Client: Which surface of the target does this minibinder cover?

Consultant: The target is a thioesterase superfamily protein from Gammaproteobacteria. The 85-residue binder covers a strand and the loop following it, a neighbouring helix, and the helix at the target's C-terminus. Every structure and every gain or loss in binding here is computed rather than measured.

Client: The target sequence is: MTERIKKKAEEIETWNFVFPNQSNPYGNMFGGELLAIMDTTAAMAAIRYAEKTVSTASVERVIFKKPIFVGDRIKTVAKVVLVGRTSMMVRTDVFVDKGGAEGDVLSTTAHFTLVAFDEERVPSEVPELIIETDKEKKQSELAQQIKDHVGRREVRIKEVVEKWK

The starting binder, our first parent sequence, is: SPFDFDIDLDDAMDFFAELLEKNRDGEEFTDEEKERLKEIMDEFGVEFDTDDDNELAKLSHQMLFALMAAMKGEGIFAALRKRFN

Co-folded model of the target and the binder:
Amino acid sequence: MTERIKKKAEEIETWNFVFPNQSNPYGNMFGGELLAIMDTTAAMAAIRYAEKTVSTASVERVIFKKPIFVGDRIKTVAKVVLVGRTSMMVRTDVFVDKGGAEGDVLSTTAHFTLVAFDEERVPSEVPELIIETDKEKKQSELAQQIKDHVGRREVRIKEVVEKWK
Amino acid sequence: SPFDFDIDLDDAMDFFAELLEKNRDGEEFTDEEKERLKEIMDEFGVEFDTDDDNELAKLSHQMLFALMAAMKGEGIFAALRKRFN
């Protein structure tokens, strides 16, 4: 009766055009606008998984691999790959739709950490993640490595910022 | 280069932190460091017209602060979009 629910993660996919107001004068999409799209899609995946309200706590390992230009069509793909008690790490990838033989080109990747909340806005337990395939295991292992490194970088960077003043 | 466009944001934050440390220690920035700073700032639409190490350190500090706030989920989108649009 009090056993933690186990659940498979669902992949969430969103599509967007890149408009001029999301880009610099040379047509390159701003990284901040892209991150906003990624966060929204990550939140959809986390909400679907937890079946409750979520909030983004952090984003890690944001890697901009290829530029995105005005007029591009982008596909954002998000999936929960690691869970804690109340937290979920969501791998989020952005592909540029080149069409034809070129297919989808990976442009950006990031890992978002989201926390689930109950109606009283208290962090609330999420289901245990079912991991079945080798791909899922690798994704979870990478997310765990990212999680393990976050604390060390954050402490160092905070010290540098404070001392520079 | 536009074709070698991997910008790992964690590495960028470490880079900004290194520039701040050099500036505090009185060390000059290299041409390579200034070029890398320009490349990262271009990704976020930040333009600047200075080659002065103290001004570049101020920019690096502002960017690092904005990225730290964004990565902590406290206005993550508003901070990045507003500051660099």

Each mutant is made from, and compared with, the parent sequence, meaning the best design so far. Does the E43D mutant retain less affinity for the target than the parent sequence?

Consultant: Yes, it is predicted to retain less. E43, in the binder's second helix, rests against target F64, whereas the mutant cannot be placed reliably. Aspartate keeps the charge on a shorter chain, probably leaving less nonpolar surface for that ring.

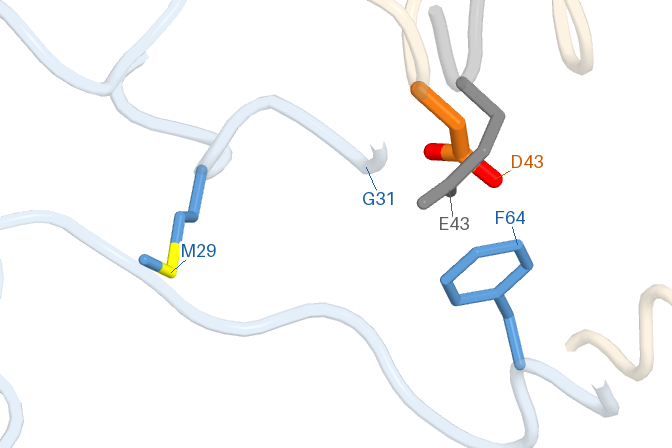
E43D is shown with target M29, G31 and F64, with the old side chain gray, the new one orange and target residues blue. In every panel, a dashed line is a polar contact in that particular model; only those that persist from model to model count as bonds in the text.

Client: Is binding lower or higher after D8Y?

Consultant: Lower, by prediction. D8, in the binder's opening loop, forms a salt bridge with target R61 and touches target I63. The mutant's position is uncertain, but losing that charge pair is a plausible cost.

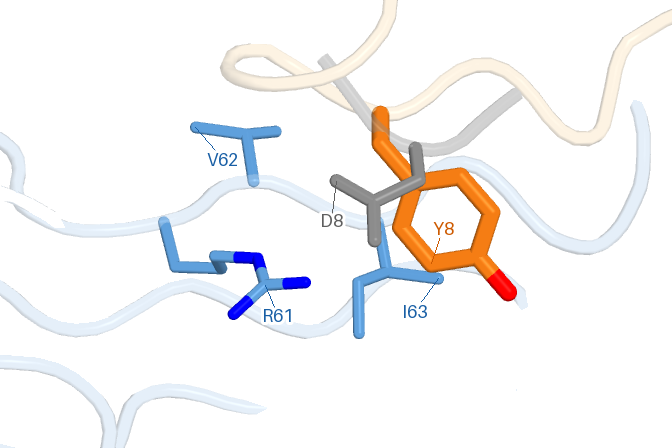
D8Y is shown with target R61, V62 and I63.

Client: Can you tell me whether N85R improves affinity?

Consultant: No, predicted affinity is steady. N85, at the binder's tail, has no lasting contact. Arginine adds a salt bridge to target E33 and a hydrogen bond to the backbone of target N21. Bonds from a flexible end may be worth little, and the change is not kept.

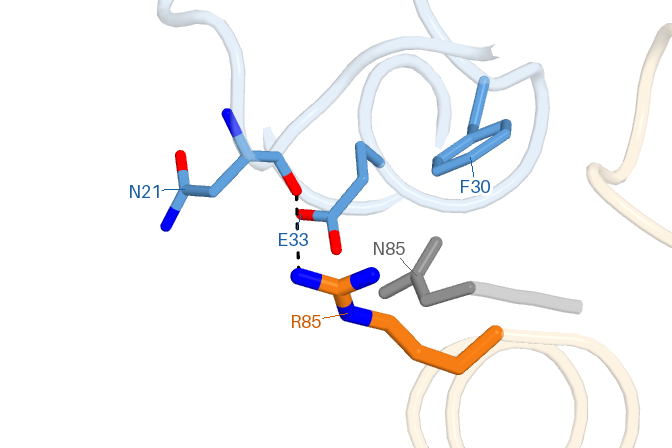
N85R is shown with target N21, F30 and E33.

Client: Does L9E make the association less stable?

Consultant: Yes, it is expected to become less stable. L9, in the binder's first helix, nestles against target V62 and F64 and shares a backbone hydrogen bond with that valine. No dependable arrangement emerges with glutamate, whose charge probably suits this nonpolar patch poorly.

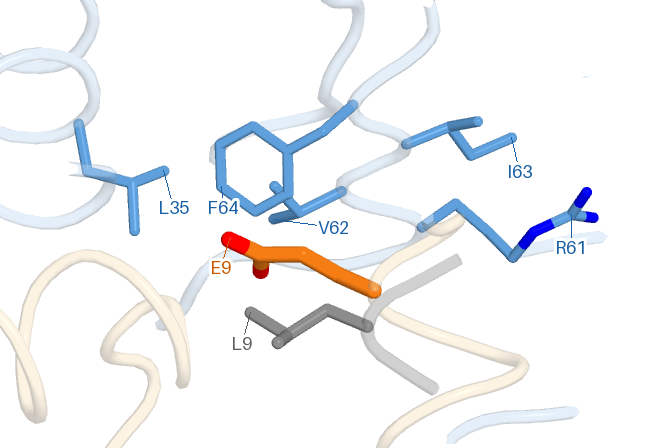
L9E, laid onto the parent's pose, is shown with target L35, V62 and F64.

Client: How does R24A compare with the parent sequence?

Consultant: It probably matches it in predicted binding. R24, in the first helix, leans on target K163, and alanine touches both target K163 and W164. Binder D25 gains a salt bridge to that lysine while contacts with target V160 and V161 are lost, so the effects may cancel.

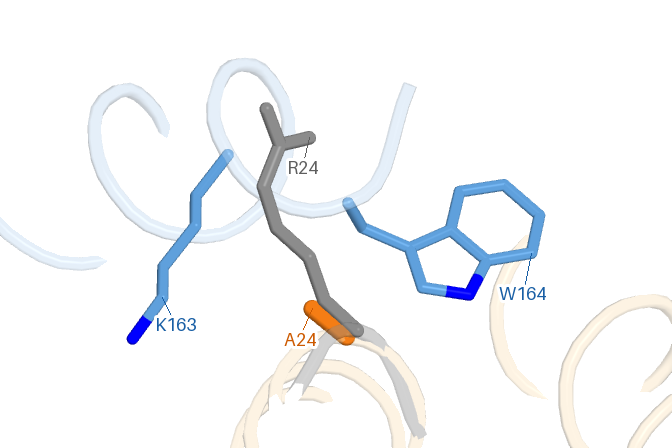
R24A is shown with target K163 and W164, with the old binder laid onto the new pose.

Client: Is L9F likely to harm binding?

Consultant: Yes, it is predicted to be harmful. Leucine fits against target V62 and F64, but the phenylalanine mutant has no clear placement. Since glutamate also does worse, I infer that this site depends on size and shape as well as nonpolar character.

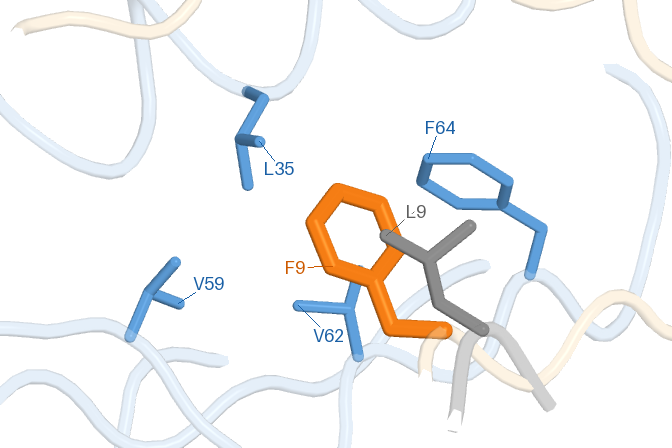
L9F is shown with target L35, V59, V62 and F64.

Client: Does A57V/F77K retain less affinity than the parent sequence?

Consultant: Yes, its computed affinity is lower. A57, in the binder's third helix, touches target W164, while F77, in the fourth, covers target L35, A36 and D39. The new contacts are uncertain. Valine might crowd the tryptophan, or lysine might suit the partly nonpolar patch badly, but neither can be singled out.

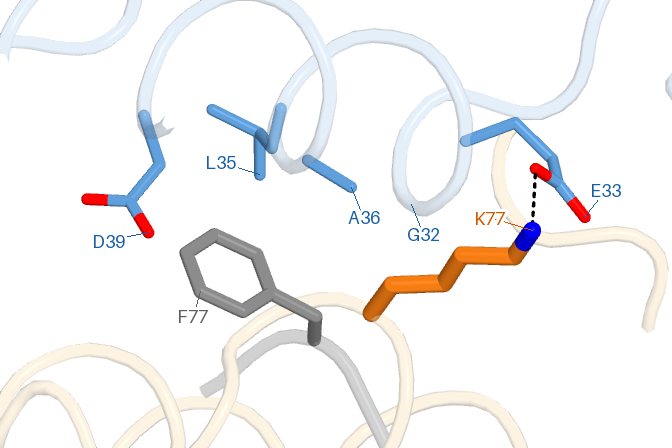
F77K is shown with target G32, E33, L35, A36 and D39.

Client: Is binding lower or higher after K72N?

Consultant: Neither; the prediction is essentially the same. K72, in the third helix, forms a salt bridge with target E154. Asparagine makes a hydrogen bond there instead, suggesting that a neutral polar partner is enough.

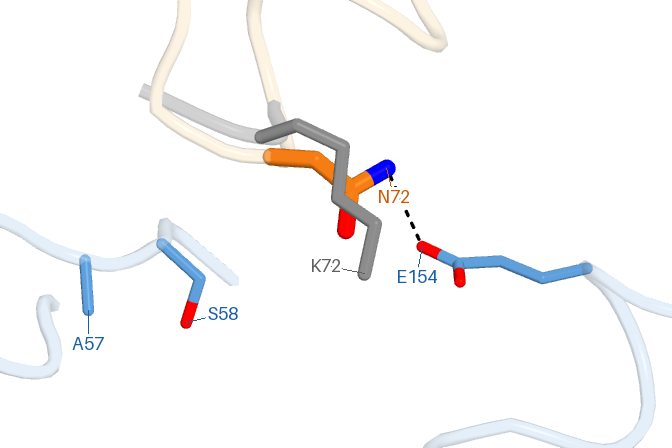
K72N is shown with target A57, S58 and E154.

Client: Does I7G improve affinity?

Consultant: No, predicted affinity drops. I7, in the opening loop, holds target F64 through both packing and a backbone hydrogen bond. The mutant finds no convincing position. Glycine removes the side chain and probably loosens the backbone needed for that pairing.

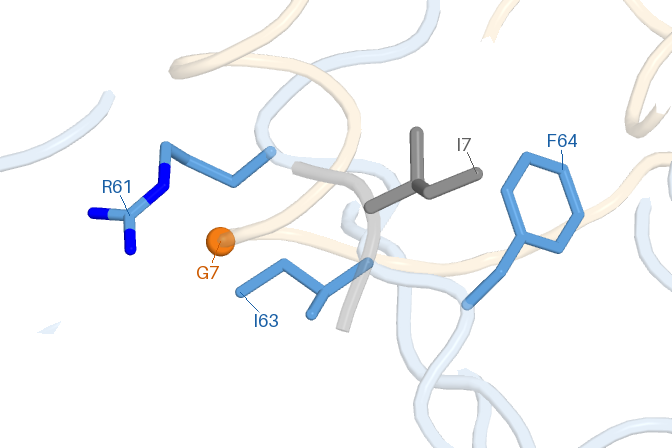
I7G, laid onto the parent's pose, is shown with target R61, I63 and F64.

Client: Does F5W destabilize the association?

Consultant: No, modelled stability is about the same. F5, in the same loop, only grazes target F64 and K65. Tryptophan brushes those and target K66, apparently too lightly for the larger ring to matter.

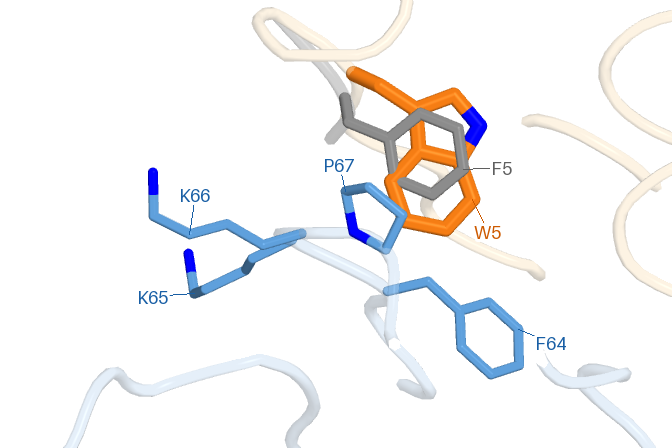
F5W is shown with target F64, K65, K66 and P67.

Client: How would you rate D8W against the parent sequence?

Consultant: It probably underperforms, according to the prediction. Tryptophan cannot reproduce the aspartate's salt bridge to target R61, and its own contacts are unresolved. Together with D8Y, this suggests that a large aromatic is a poor substitute for a small acid here.

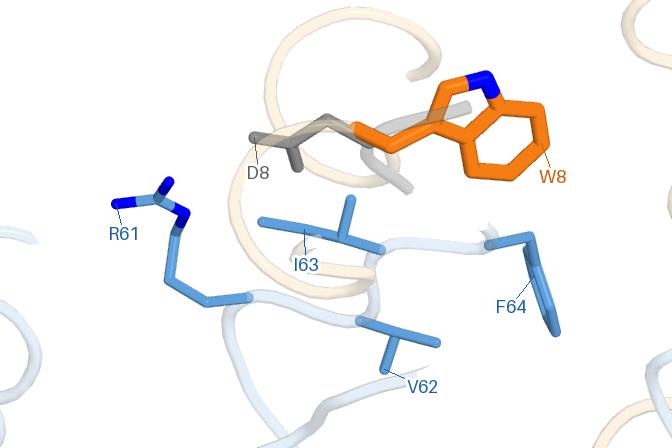
D8W, laid onto the parent's pose, is shown with target R61, V62, I63 and F64.

Client: Is A70E likely to be harmful?

Consultant: No, it is predicted to be neutral. A70, in the third helix, makes no consistent contact, and glutamate only skims target V59. Binder D10 and D14 lose some packing against the target, with no evident cost.

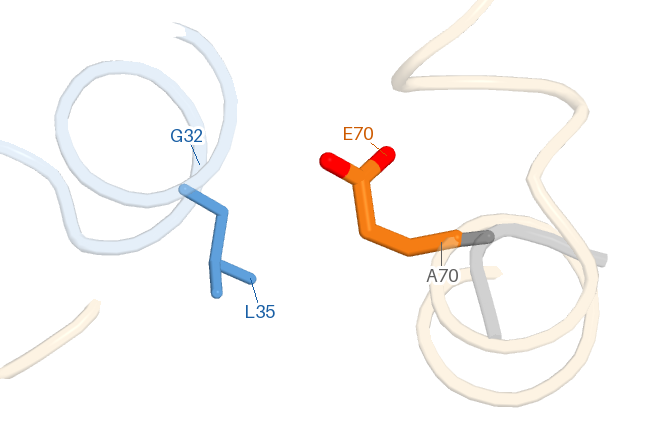
A70E is shown with target G32 and L35.

Client: Does the K72R mutant retain less affinity?

Consultant: No, it is expected to retain about the same. Arginine preserves the lysine's salt bridge to target E154 but sits near the positive charge of target K158. Lysine, asparagine and arginine all seem acceptable, and the parent sequence is still the starting one.

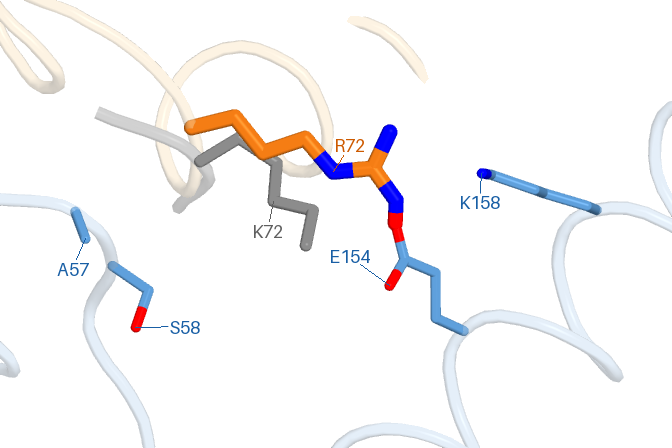
K72R is shown with target E154 and K158.

Client: Is binding lower or higher after D6E?

Consultant: Higher, by prediction, so this mutant becomes the parent sequence. D6, in the opening loop, forms a salt bridge with target K65, whereas glutamate lies against target I63. Among other shifts, binder D10 trades its earlier contacts with target R61 for a salt bridge, and binder M13 meets target R153. The extra methylene may let the loop settle more favorably.

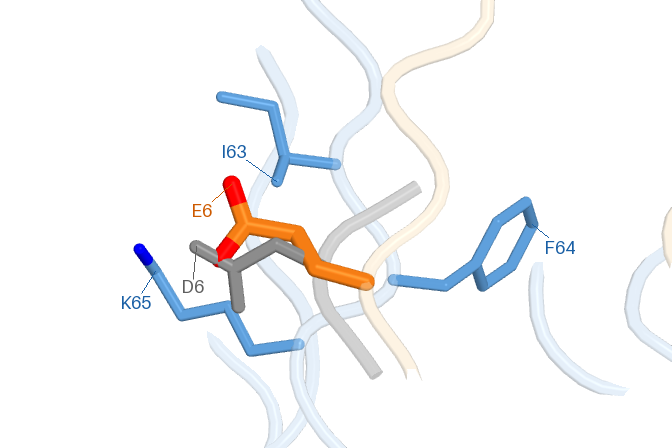
D6E is shown with target I63, F64 and K65.

Client: Would you say E43H improves affinity?

Consultant: Yes, predicted affinity improves greatly, and the parent sequence now carries D6E/E43H. In the D6E background, glutamate and histidine both touch target G31 and F64 and share a backbone hydrogen bond with that glycine, so the contacts alone don't explain the gain. My inference is that a mostly uncharged ring suits this nonpolar spot better than either acid.

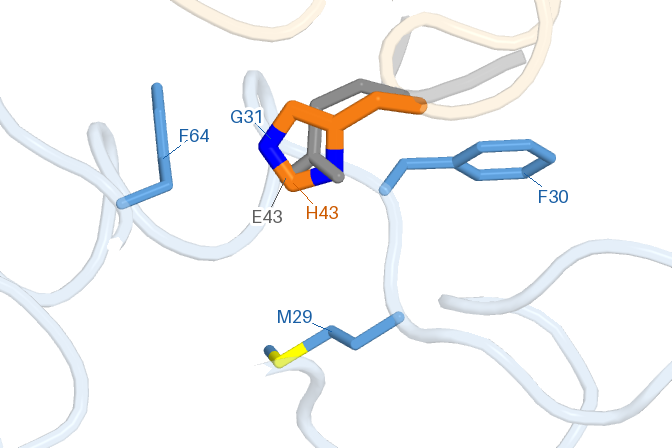
E43H is shown with target M29, F30, G31 and F64.

Client: Does H43F/F77N make the association less stable?

Consultant: No, it is modelled as more stable, and both changes enter the parent sequence. F43 keeps the histidine's contacts with target G31 and F64, using a less polar ring. N77 gives up the packing against target L35, A36 and D39, and only brushes target G32, E33 and A36. Elsewhere, binder F65, M71 and I76 gain contacts with target V161, E60 and G32, respectively, while binder R81 loses its salt bridge to target E33. Either change, or both, could account for the improvement.

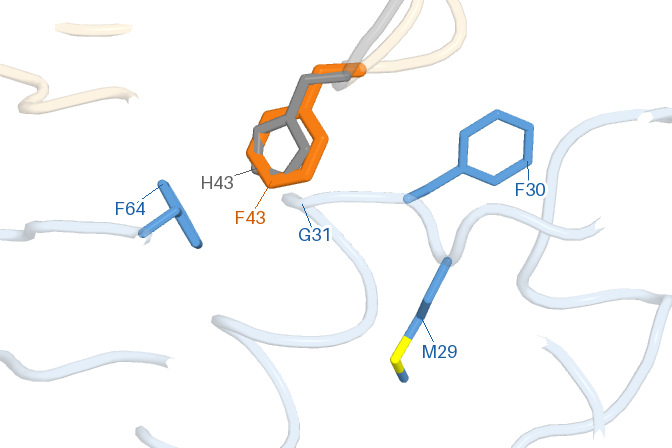
H43F is shown with target M29, F30, G31 and F64.

Client: How does N77Y fare against the parent sequence?

Consultant: It is predicted to underperform by a wide margin, so N77 stays. Of the asparagine's light contacts, tyrosine keeps only target G32. Binder M13 and M71 lose their packing against target R153 and E60, though contacts appear at target V160 and W164. The binder may be shifting, but that hardly explains so large a drop. Bulk alone is doubtful too, since phenylalanine fits here in earlier designs.

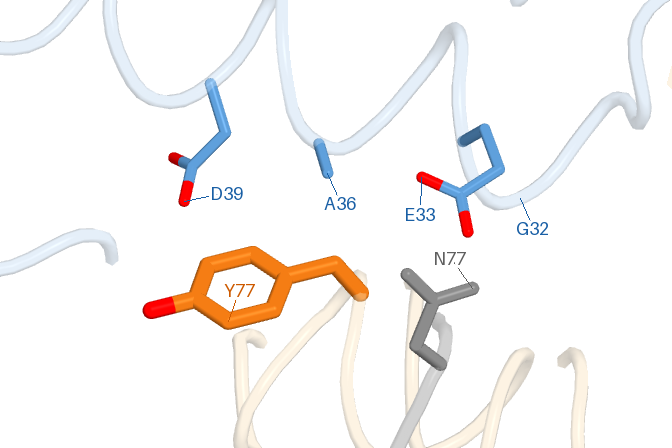
N77Y is shown with target G32, E33, A36 and D39.

Client: Is H61V likely to hurt binding?

Consultant: No, the expected effect is neutral, and the parent sequence stands. H61, in the binder's third helix, touches target V161 and W164. Valine keeps only the tryptophan contact, but binder L20 and K58 now reach target V161 and W164, respectively, which may compensate.

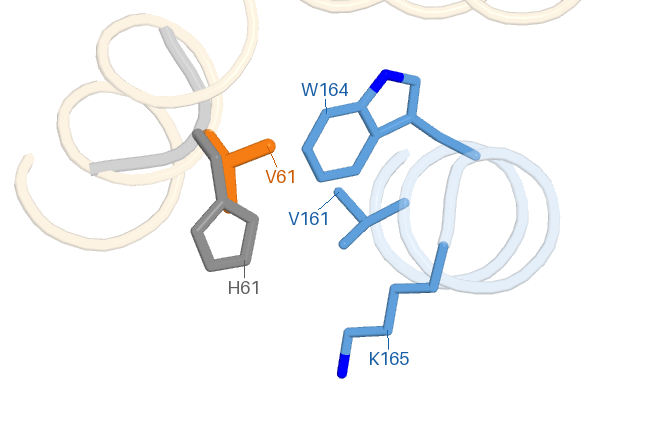
H61V is shown with target V161, W164 and K165.

Client: Which design ranks best overall?

Consultant: The one carrying D6E/E43F/F77N, with far better predicted binding than the start and a confidently modelled interface. Its sequence is: SPFDFEIDLDDAMDFFAELLEKNRDGEEFTDEEKERLKEIMDFFGVEFDTDDDNELAKLSHQMLFALMAAMKGEGINAALRKRFN

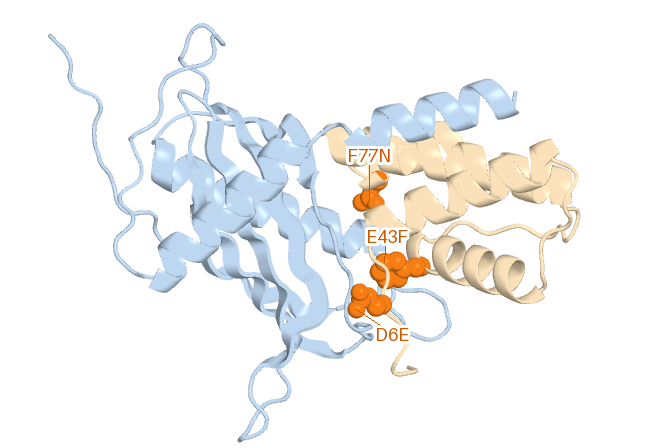
The whole complex is shown with the target pale blue, the binder pale orange and the side chains of D6E/E43F/F77N as orange spheres.

Client: So what does this target want from a binder?

Consultant: The predictions favor close, nonpolar cover around target F64. Binder I7 and L9 supply branched aliphatic side chains and pair their backbones with target F64 and V62. Beside them, glutamate is preferred to aspartate at binder position 6, and aspartate to a large aromatic at 8. Position 43 favors a ring with little or no charge, which joins binder F44 against target G31 and F64. With phenylalanine at 43, asparagine does much better than tyrosine at 77.

Along the target's C-terminal helix, the best model pairs binder D10 and D14 with target R153, and sets nonpolar L20, L64, F65 and M68 against target I157, V161 and W164, though no mutant tests those binder residues. The changes tried at binder positions 5, 24, 61, 70, 72 and 85 make little difference, even when they add a salt bridge. The predictions argue against glycine at 7, tyrosine or tryptophan at 8, glutamate or phenylalanine at 9, an acid at 43, tyrosine at 77, and the A57V/F77K pair.